# Designing a minibinder against a DUF4352 domain-containing protein

The target was a DUF4352 domain-containing protein: MLMVGTVGPFTAVDGSDESVSTKMRVSVRSAKYMSAAELGASHEPKRGQYVVLTLTIKNVGNETGRFSPYGAMRCQDGAGARDCTTRESVGGRDVDRQYAPGQSVTGSVVLDVVRRGGTVTYFDAPGRPSFTVLLPS

The starting binder was: MEEEEEILKEKLRKLLKSMSKIELERMRAFAEENDLDDFADYVIHKLLKNGFISEKKDKKYLKELEKFVKEHYEEIEEYIKKAIKSK

Modelled complex:
Amino acid sequence: MLMVGTVGPFTAVDGSDESVSTKMRVSVRSAKYMSAAELGASHEPKRGQYVVLTLTIKNVGNETGRFSPYGAMRCQDGAGARDCTTRESVGGRDVDRQYAPGQSVTGSVVLDVVRRGGTVTYFDAPGRPSFTVLLPS
Amino acid sequence: MEEEEEILKEKLRKLLKSMSKIELERMRAFAEENDLDDFADYVIHKLLKNGFISEKKDKKYLKELEKFVKEHYEEIEEYIKKAIKSK
């Protein structure tokens, strides 16, 4: 369980070869609740409110690894877990990519959550939880 | 109408061919766990991210593409399964 301001490890597989994996590091830089207007989004959040989760993703191993958050992050709010990723973006670097050894990218994912608090879990593959972030209240 | 639909099908086939087995398995799992609206949005996201469509050039067709994906869900699911087998 990671909180804002903390760093944790996870394992990523190569985007093309599931037998290749590498050690990764995720740093949770910030998690900020924003309205559609504050984001400049074309749409209101479907579930409740937007969260801009800013991460630094780094490959600290010796192989290529993929971080693919869209469609692979599930929020838990007590009523159940569900996909909370969106197509919204806030500019900057795109963390959804392949990482060569040593590569580090800081960028944001925009989530749509029912209420403040709770957790979001990244799944490296279907049914395989990787890391979990505790969202602020 | 039919010409536009065939163009969309070809773009989808190219997308699926370009995706790894892991990516296709994620797409299949997403389709099974989420509703059709979310799946259509997933497909549109992948088409945009991989450059098969552009918001600037294809903005007027995004709603039609969403409708197409939802209407052809079963066929698209079969394309995904077939693409997985080919990897």

All structures and outcomes described here were computed, and none was measured.

Trial 1. The first swap, N to Y at position 34, came out far ahead of the starting design in the prediction. In this binder loop, asparagine had only grazed the target's D83. Tyrosine lay against target R82 and D83 and hydrogen-bonded to the D83 backbone, so its reach and broad ring probably supplied a new anchor. Nearby, binder D38 traded a salt bridge with target K46 for one with R82. This design became the running best.

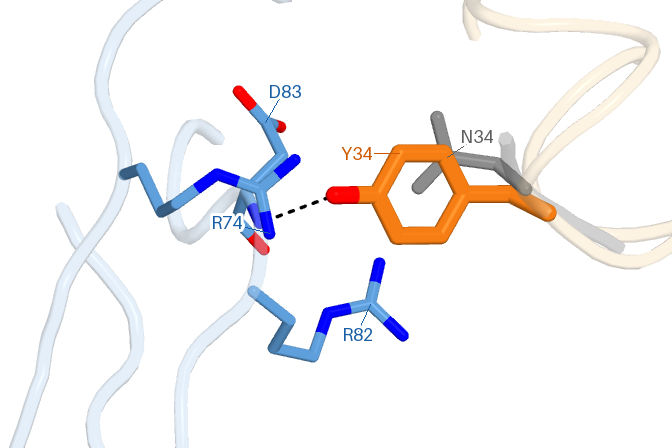
N to Y at position 34, with the old side chain in gray, the new one in orange, and target R74, R82 and D83 in blue. Only one of the repeated predictions is pictured each time, with dashes for its possible hydrogen bonds; the description keeps to bonds found in a majority of the models.

Trial 2. D to E at position 41, in the binder's third helix, scored about level with the running best. Aspartate had formed salt bridges with target K46 and R87, plus a backbone hydrogen bond to Y70. The longer glutamate kept only the R87 bridge, while binder E55 also paired with that arginine. Preserving the negative charge may have been enough, but the swap was not kept.

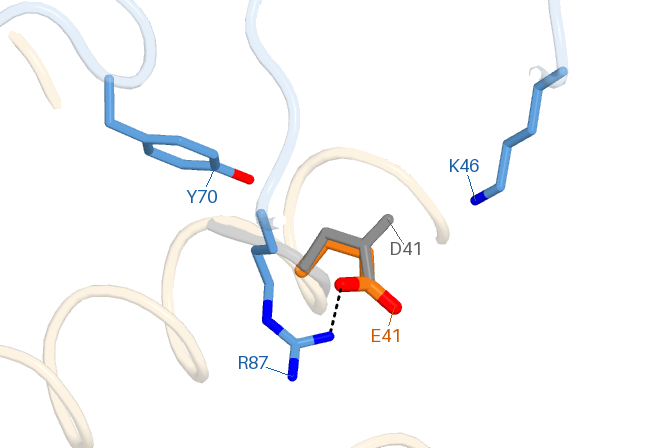
D to E at position 41, beside target K46, Y70 and R87.

Trial 3. With E to L at position 33, in the second helix, the design fell far below the running best. Glutamate had made a salt bridge with target R74, which uncharged leucine could not do, and the variant had no reliable placement on the target. That suggested an important charge pair, and glutamate stayed.

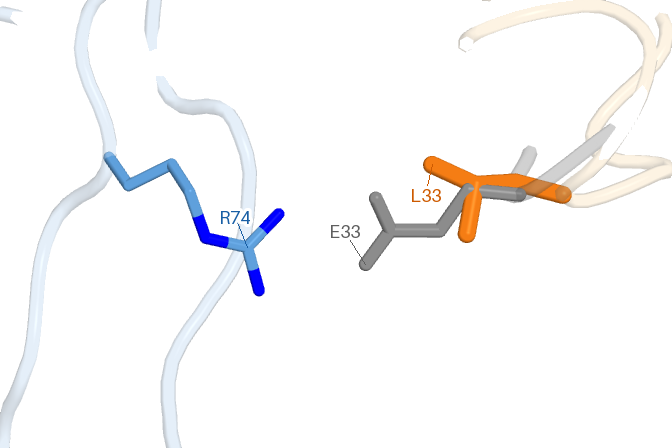
E to L at position 33, with target R74.

Trial 4. F to H at position 30, also in the second helix, came out far behind. Phenylalanine had rested against target G71 and D83. Histidine still touched G71 and hydrogen-bonded to D83, but binder A29 lost target P126, and binder Y34 lost its hold on target R82 and the D83 backbone. The smaller, more polar ring seemed to unsettle its neighbors.

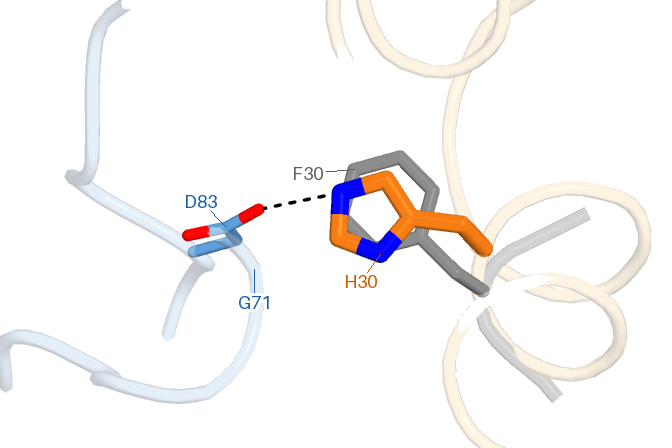
F to H at position 30, near target G71 and D83.

Trial 5. The swap of F to A at position 30 scored far below the running best. Alanine made no lasting contact with the target, and binder A29 and Y34 suffered the same losses as with histidine. The likely lesson was that a large ring, lying over the small target G71, helped seat this whole stretch of the binder.

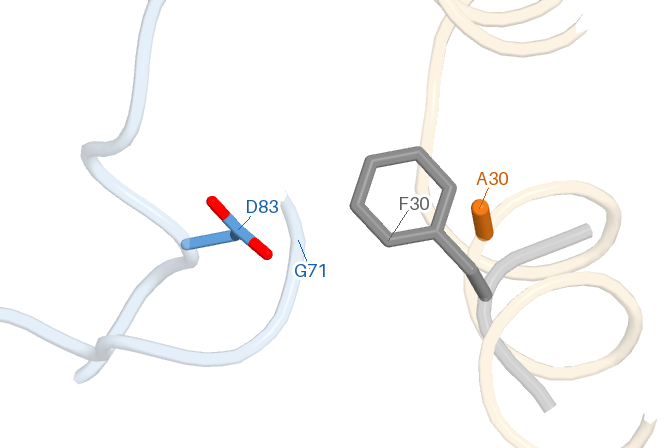
F to A at position 30, with target G71 and D83.

Trial 6. A to W at position 29 put the design far behind in the prediction. This second-helix alanine had nestled against target P126, whereas the tryptophan variant gave no dependable bound arrangement. A spot that suited a methyl group probably had no room for so bulky a side chain.

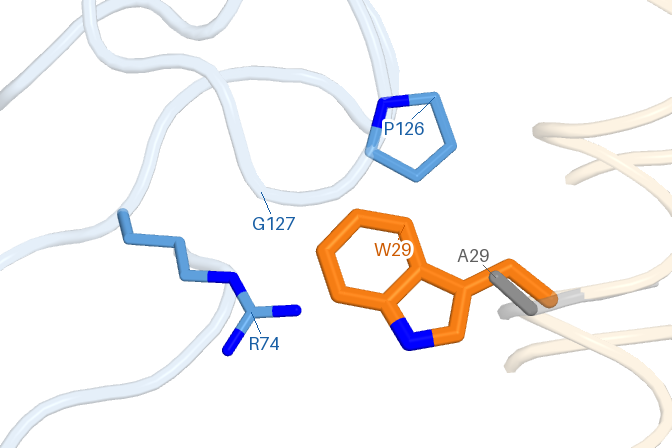
A to W at position 29, alongside target R74, P126 and G127.

Trial 7. In the third helix, H to Y at position 45 scored above the running best. Histidine had leaned on target Y70 and R87. Tyrosine preserved that packing and added a hydrogen bond to target D96, presumably because its hydroxyl reached farther than histidine could. The swap was carried forward alongside binder Y34.

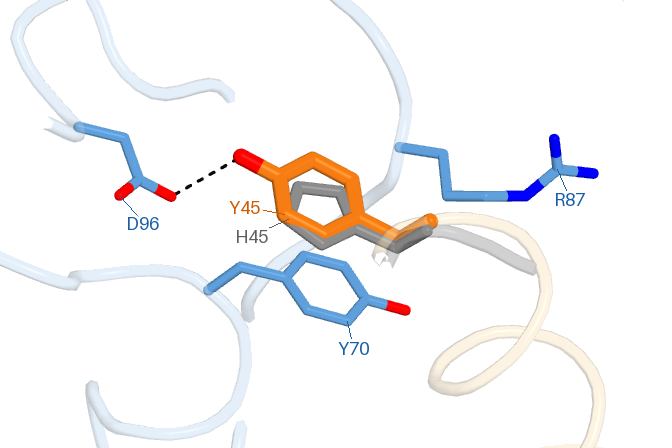
H to Y at position 45, among target Y70, R87 and D96.

Trial 8. Y to N at position 45 came out far behind the new running best. Asparagine still met target Y70 and R87, but the hydrogen bond to D96 disappeared, as did the one from binder K49 to that residue's backbone. A short amide apparently could not replace the surface and reach of tyrosine, despite some new contacts from the second helix.

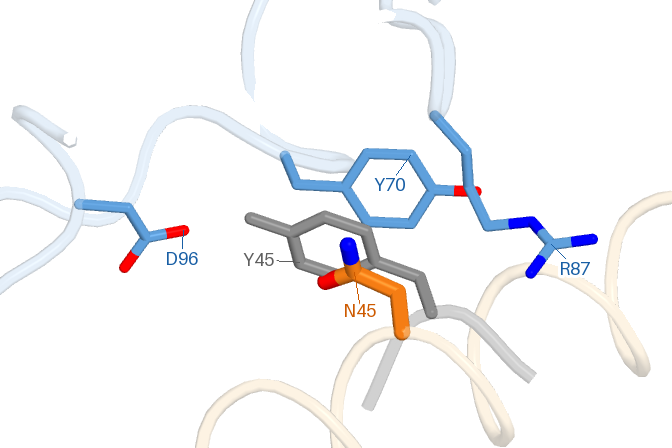
Y to N at position 45, with target Y70, R87 and D96.

Trial 9. Swapping R to I at position 26, in the second helix, left the design far below the running best. Arginine had hydrogen-bonded to target S68 and the D124 backbone while lying against D124 and P126. With isoleucine, the binder could not be placed with confidence, plausibly because this short, branched side chain offered neither the reach nor the hydrogen bonds.

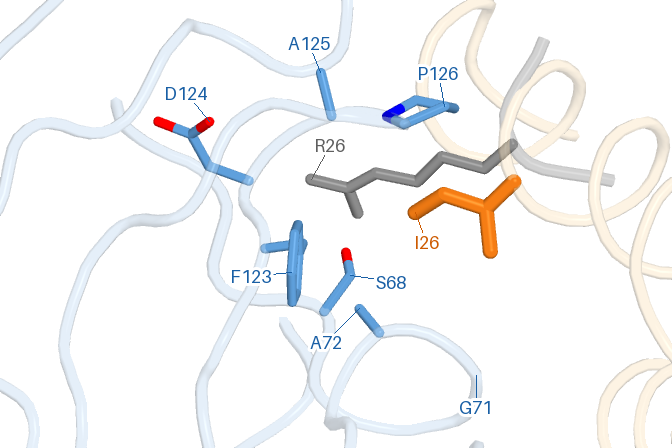
R to I at position 26, with target residues including S68, D124 and P126.

Trial 10. D to E at position 41, now tried with binder Y45 present, made no real difference to the prediction. Glutamate again kept the salt bridge to target R87 and gave up the links to K46 and Y70. The position appeared to accept either acid, and aspartate remained.

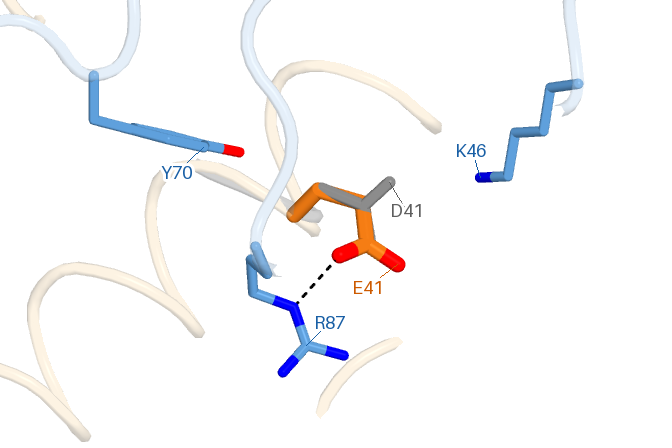
D to E at position 41, near target K46, Y70 and R87.

Trial 11. R to F at position 26 scored below the running best. Phenylalanine spread across target A72 and the stretch from F123 to P126, but arginine's hydrogen bonds were gone, and binder A29 parted from target P126. The setback was smaller than with isoleucine, suggesting that broad packing partly made up for the missing polar contacts.

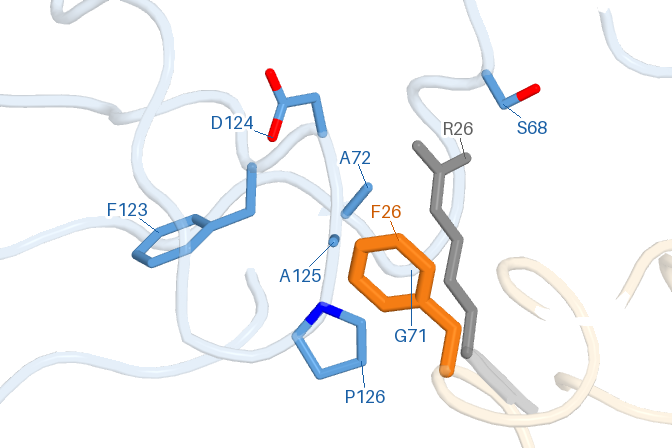
R to F at position 26, beside target S68, A72 and F123 through P126.

Trial 12. S to D at position 20, in the loop before the second helix, came out ahead in the prediction. Serine had hydrogen-bonded to the backbone of target G15. Aspartate sat against G15 and formed a salt bridge with target R66, while binder I22 gained a backbone-to-backbone hydrogen bond with that glycine. The charge pair and the closer fit may both have helped. This swap joined Y34 and Y45 in the running best.

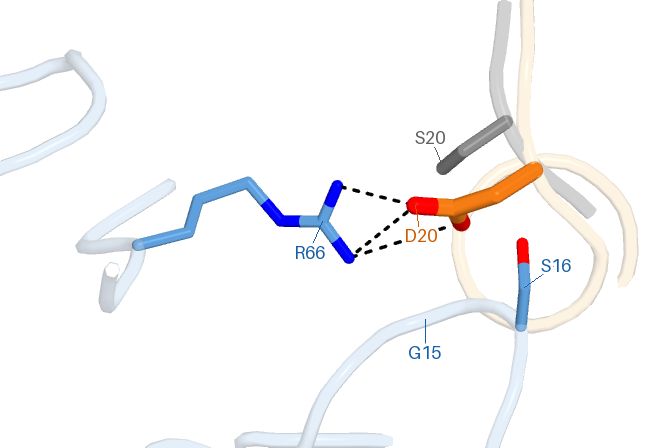
S to D at position 20, with target G15, S16 and R66.

Trial 13. F to Y at position 30 finished roughly even with the running best. Tyrosine covered target G71 and D83 just as phenylalanine had. Set beside histidine and alanine, this pointed to the six-membered aromatic ring as the useful feature, with the hydroxyl adding little. Phenylalanine was retained.

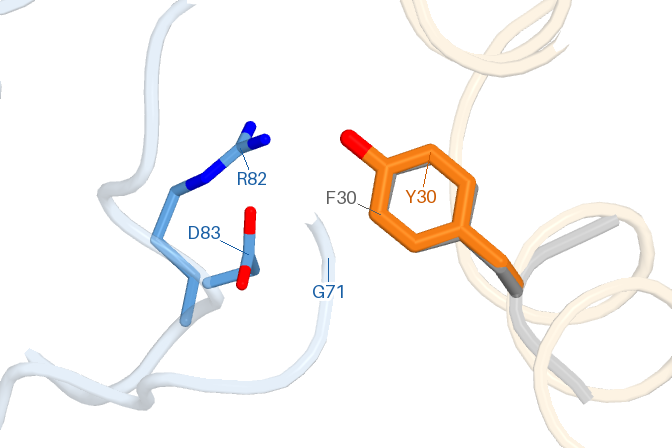
F to Y at position 30, alongside target G71, R82 and D83.

Trial 14. After Y to R at position 45, the design scored far below the running best. Arginine kept contact with target Y70 but lost the packing against R87 and the hydrogen bond to D96. Binder D41 also lost its salt bridge to target K46. A flexible, positive side chain was probably a poor neighbor for the target's positive R87.

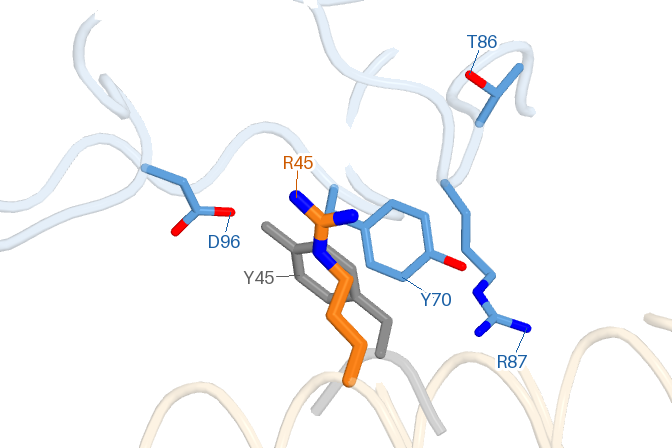
Y to R at position 45, among target Y70, T86, R87 and D96.

Trial 15. I to D at position 44, in the third helix, came out far behind. Isoleucine had only brushed target R87, yet the aspartate variant yielded no trustworthy complex. So slight a contact did not explain the result. Aspartate, a poor helix former, may instead have disturbed the binder's own fold.

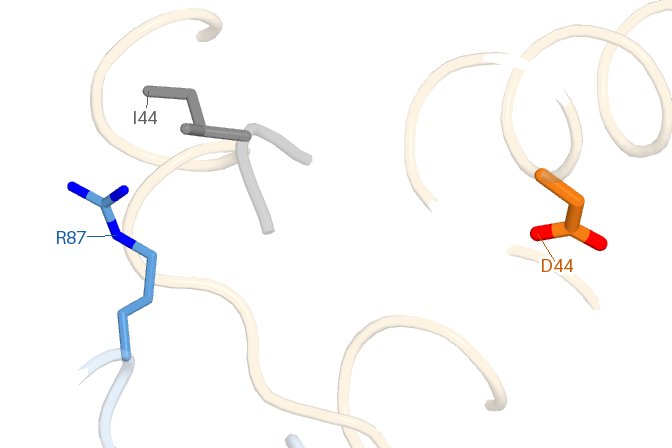
I to D at position 44, with the variant laid onto the earlier design's pose beside target R87.

Trial 16. K to N at position 21, at the start of the second helix, scored far below the running best. Lysine and asparagine made the same backbone-to-backbone hydrogen bond with target G15, so the contacts offered no reason for the drop. Lysine stayed.

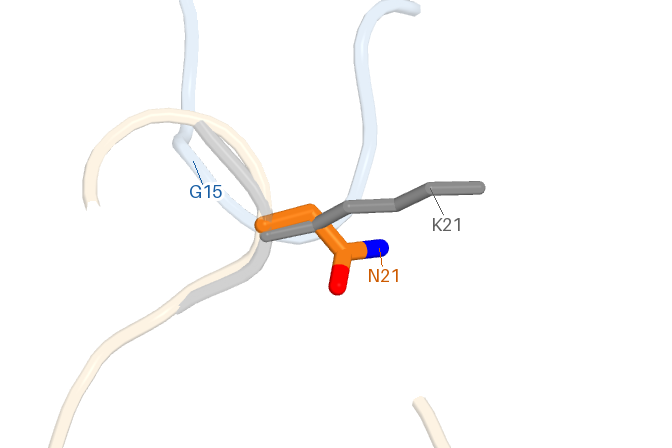
K to N at position 21, next to target G15.

Trial 17. R to F at position 26, repeated with binder D20 in place, again came out behind. In the running best, arginine hydrogen-bonded to the target backbone at S68, F123 and D124, and to the side chains of S68 and Y122. Phenylalanine exchanged that network for packing over target A72 and F123 through P126. A site lined with hydrogen-bond acceptors seemed better served by arginine's donors.

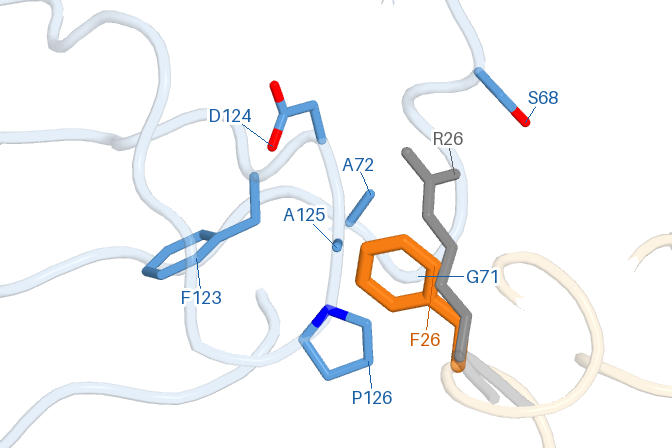
R to F at position 26, with target S68, A72 and F123 through P126.

Trial 18. E to T at position 33 left the design far behind in the prediction. Threonine lost the salt bridge to target R74 and found no stable contact in its place. Next door, binder Y34 lost its hydrogen bonds to target R74 and the D83 backbone, along with its packing against R82. As with leucine, removing the acid appeared to cost more than the salt bridge alone.

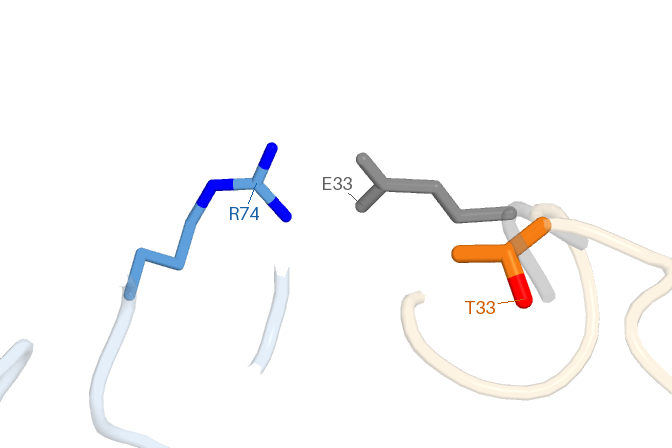
E to T at position 33, beside target R74.

The best design overall came from trial 12 and combined N to Y at position 34, H to Y at position 45 and S to D at position 20. It scored far above the starting design, and its interface was predicted with confidence.

Its sequence was: MEEEEEILKEKLRKLLKSMDKIELERMRAFAEEYDLDDFADYVIYKLLKNGFISEKKDKKYLKELEKFVKEHYEEIEEYIKKAIKSK

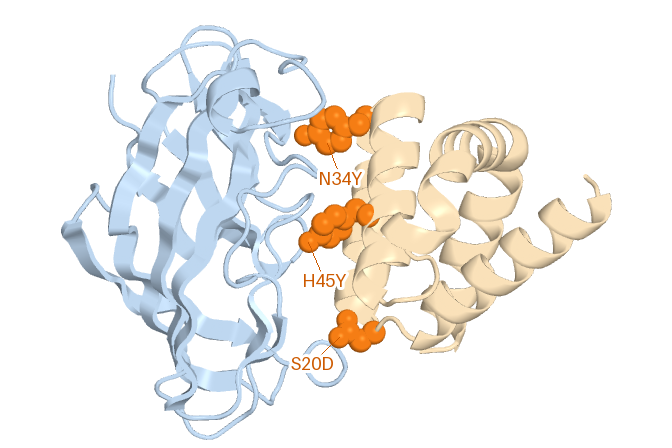
The whole final complex, with the target in pale blue, the binder in pale orange, and the side chains that differ from the start as orange spheres.

Against this target, the predictions favored aromatic rings set among well-matched polar contacts. They preferred tyrosine at binder position 34, against target R82 and D83, and at position 45, against target Y70 and R87 and within reach of D96. Position 30 did best with phenylalanine or tyrosine over target G71, position 26 with arginine bonding to the target backbone, and position 29 with little alanine against target P126. Acids were favored opposite the target's arginines: aspartate at position 20 for R66, glutamate at 33 for R74, and either at 41 for R87. Binder I22, D38, Y42 and K49 also lined the modelled interface, although no trial varied them.

The predictions argued against shrinking the rings at binder positions 30 and 45, putting arginine at 45, crowding 29, removing the acid at 33, or trading the hydrogen bonds at 26 for hydrophobic packing. They also favored keeping binder K21 and I44 over the replacements tried, even though those side chains made little contact with the target.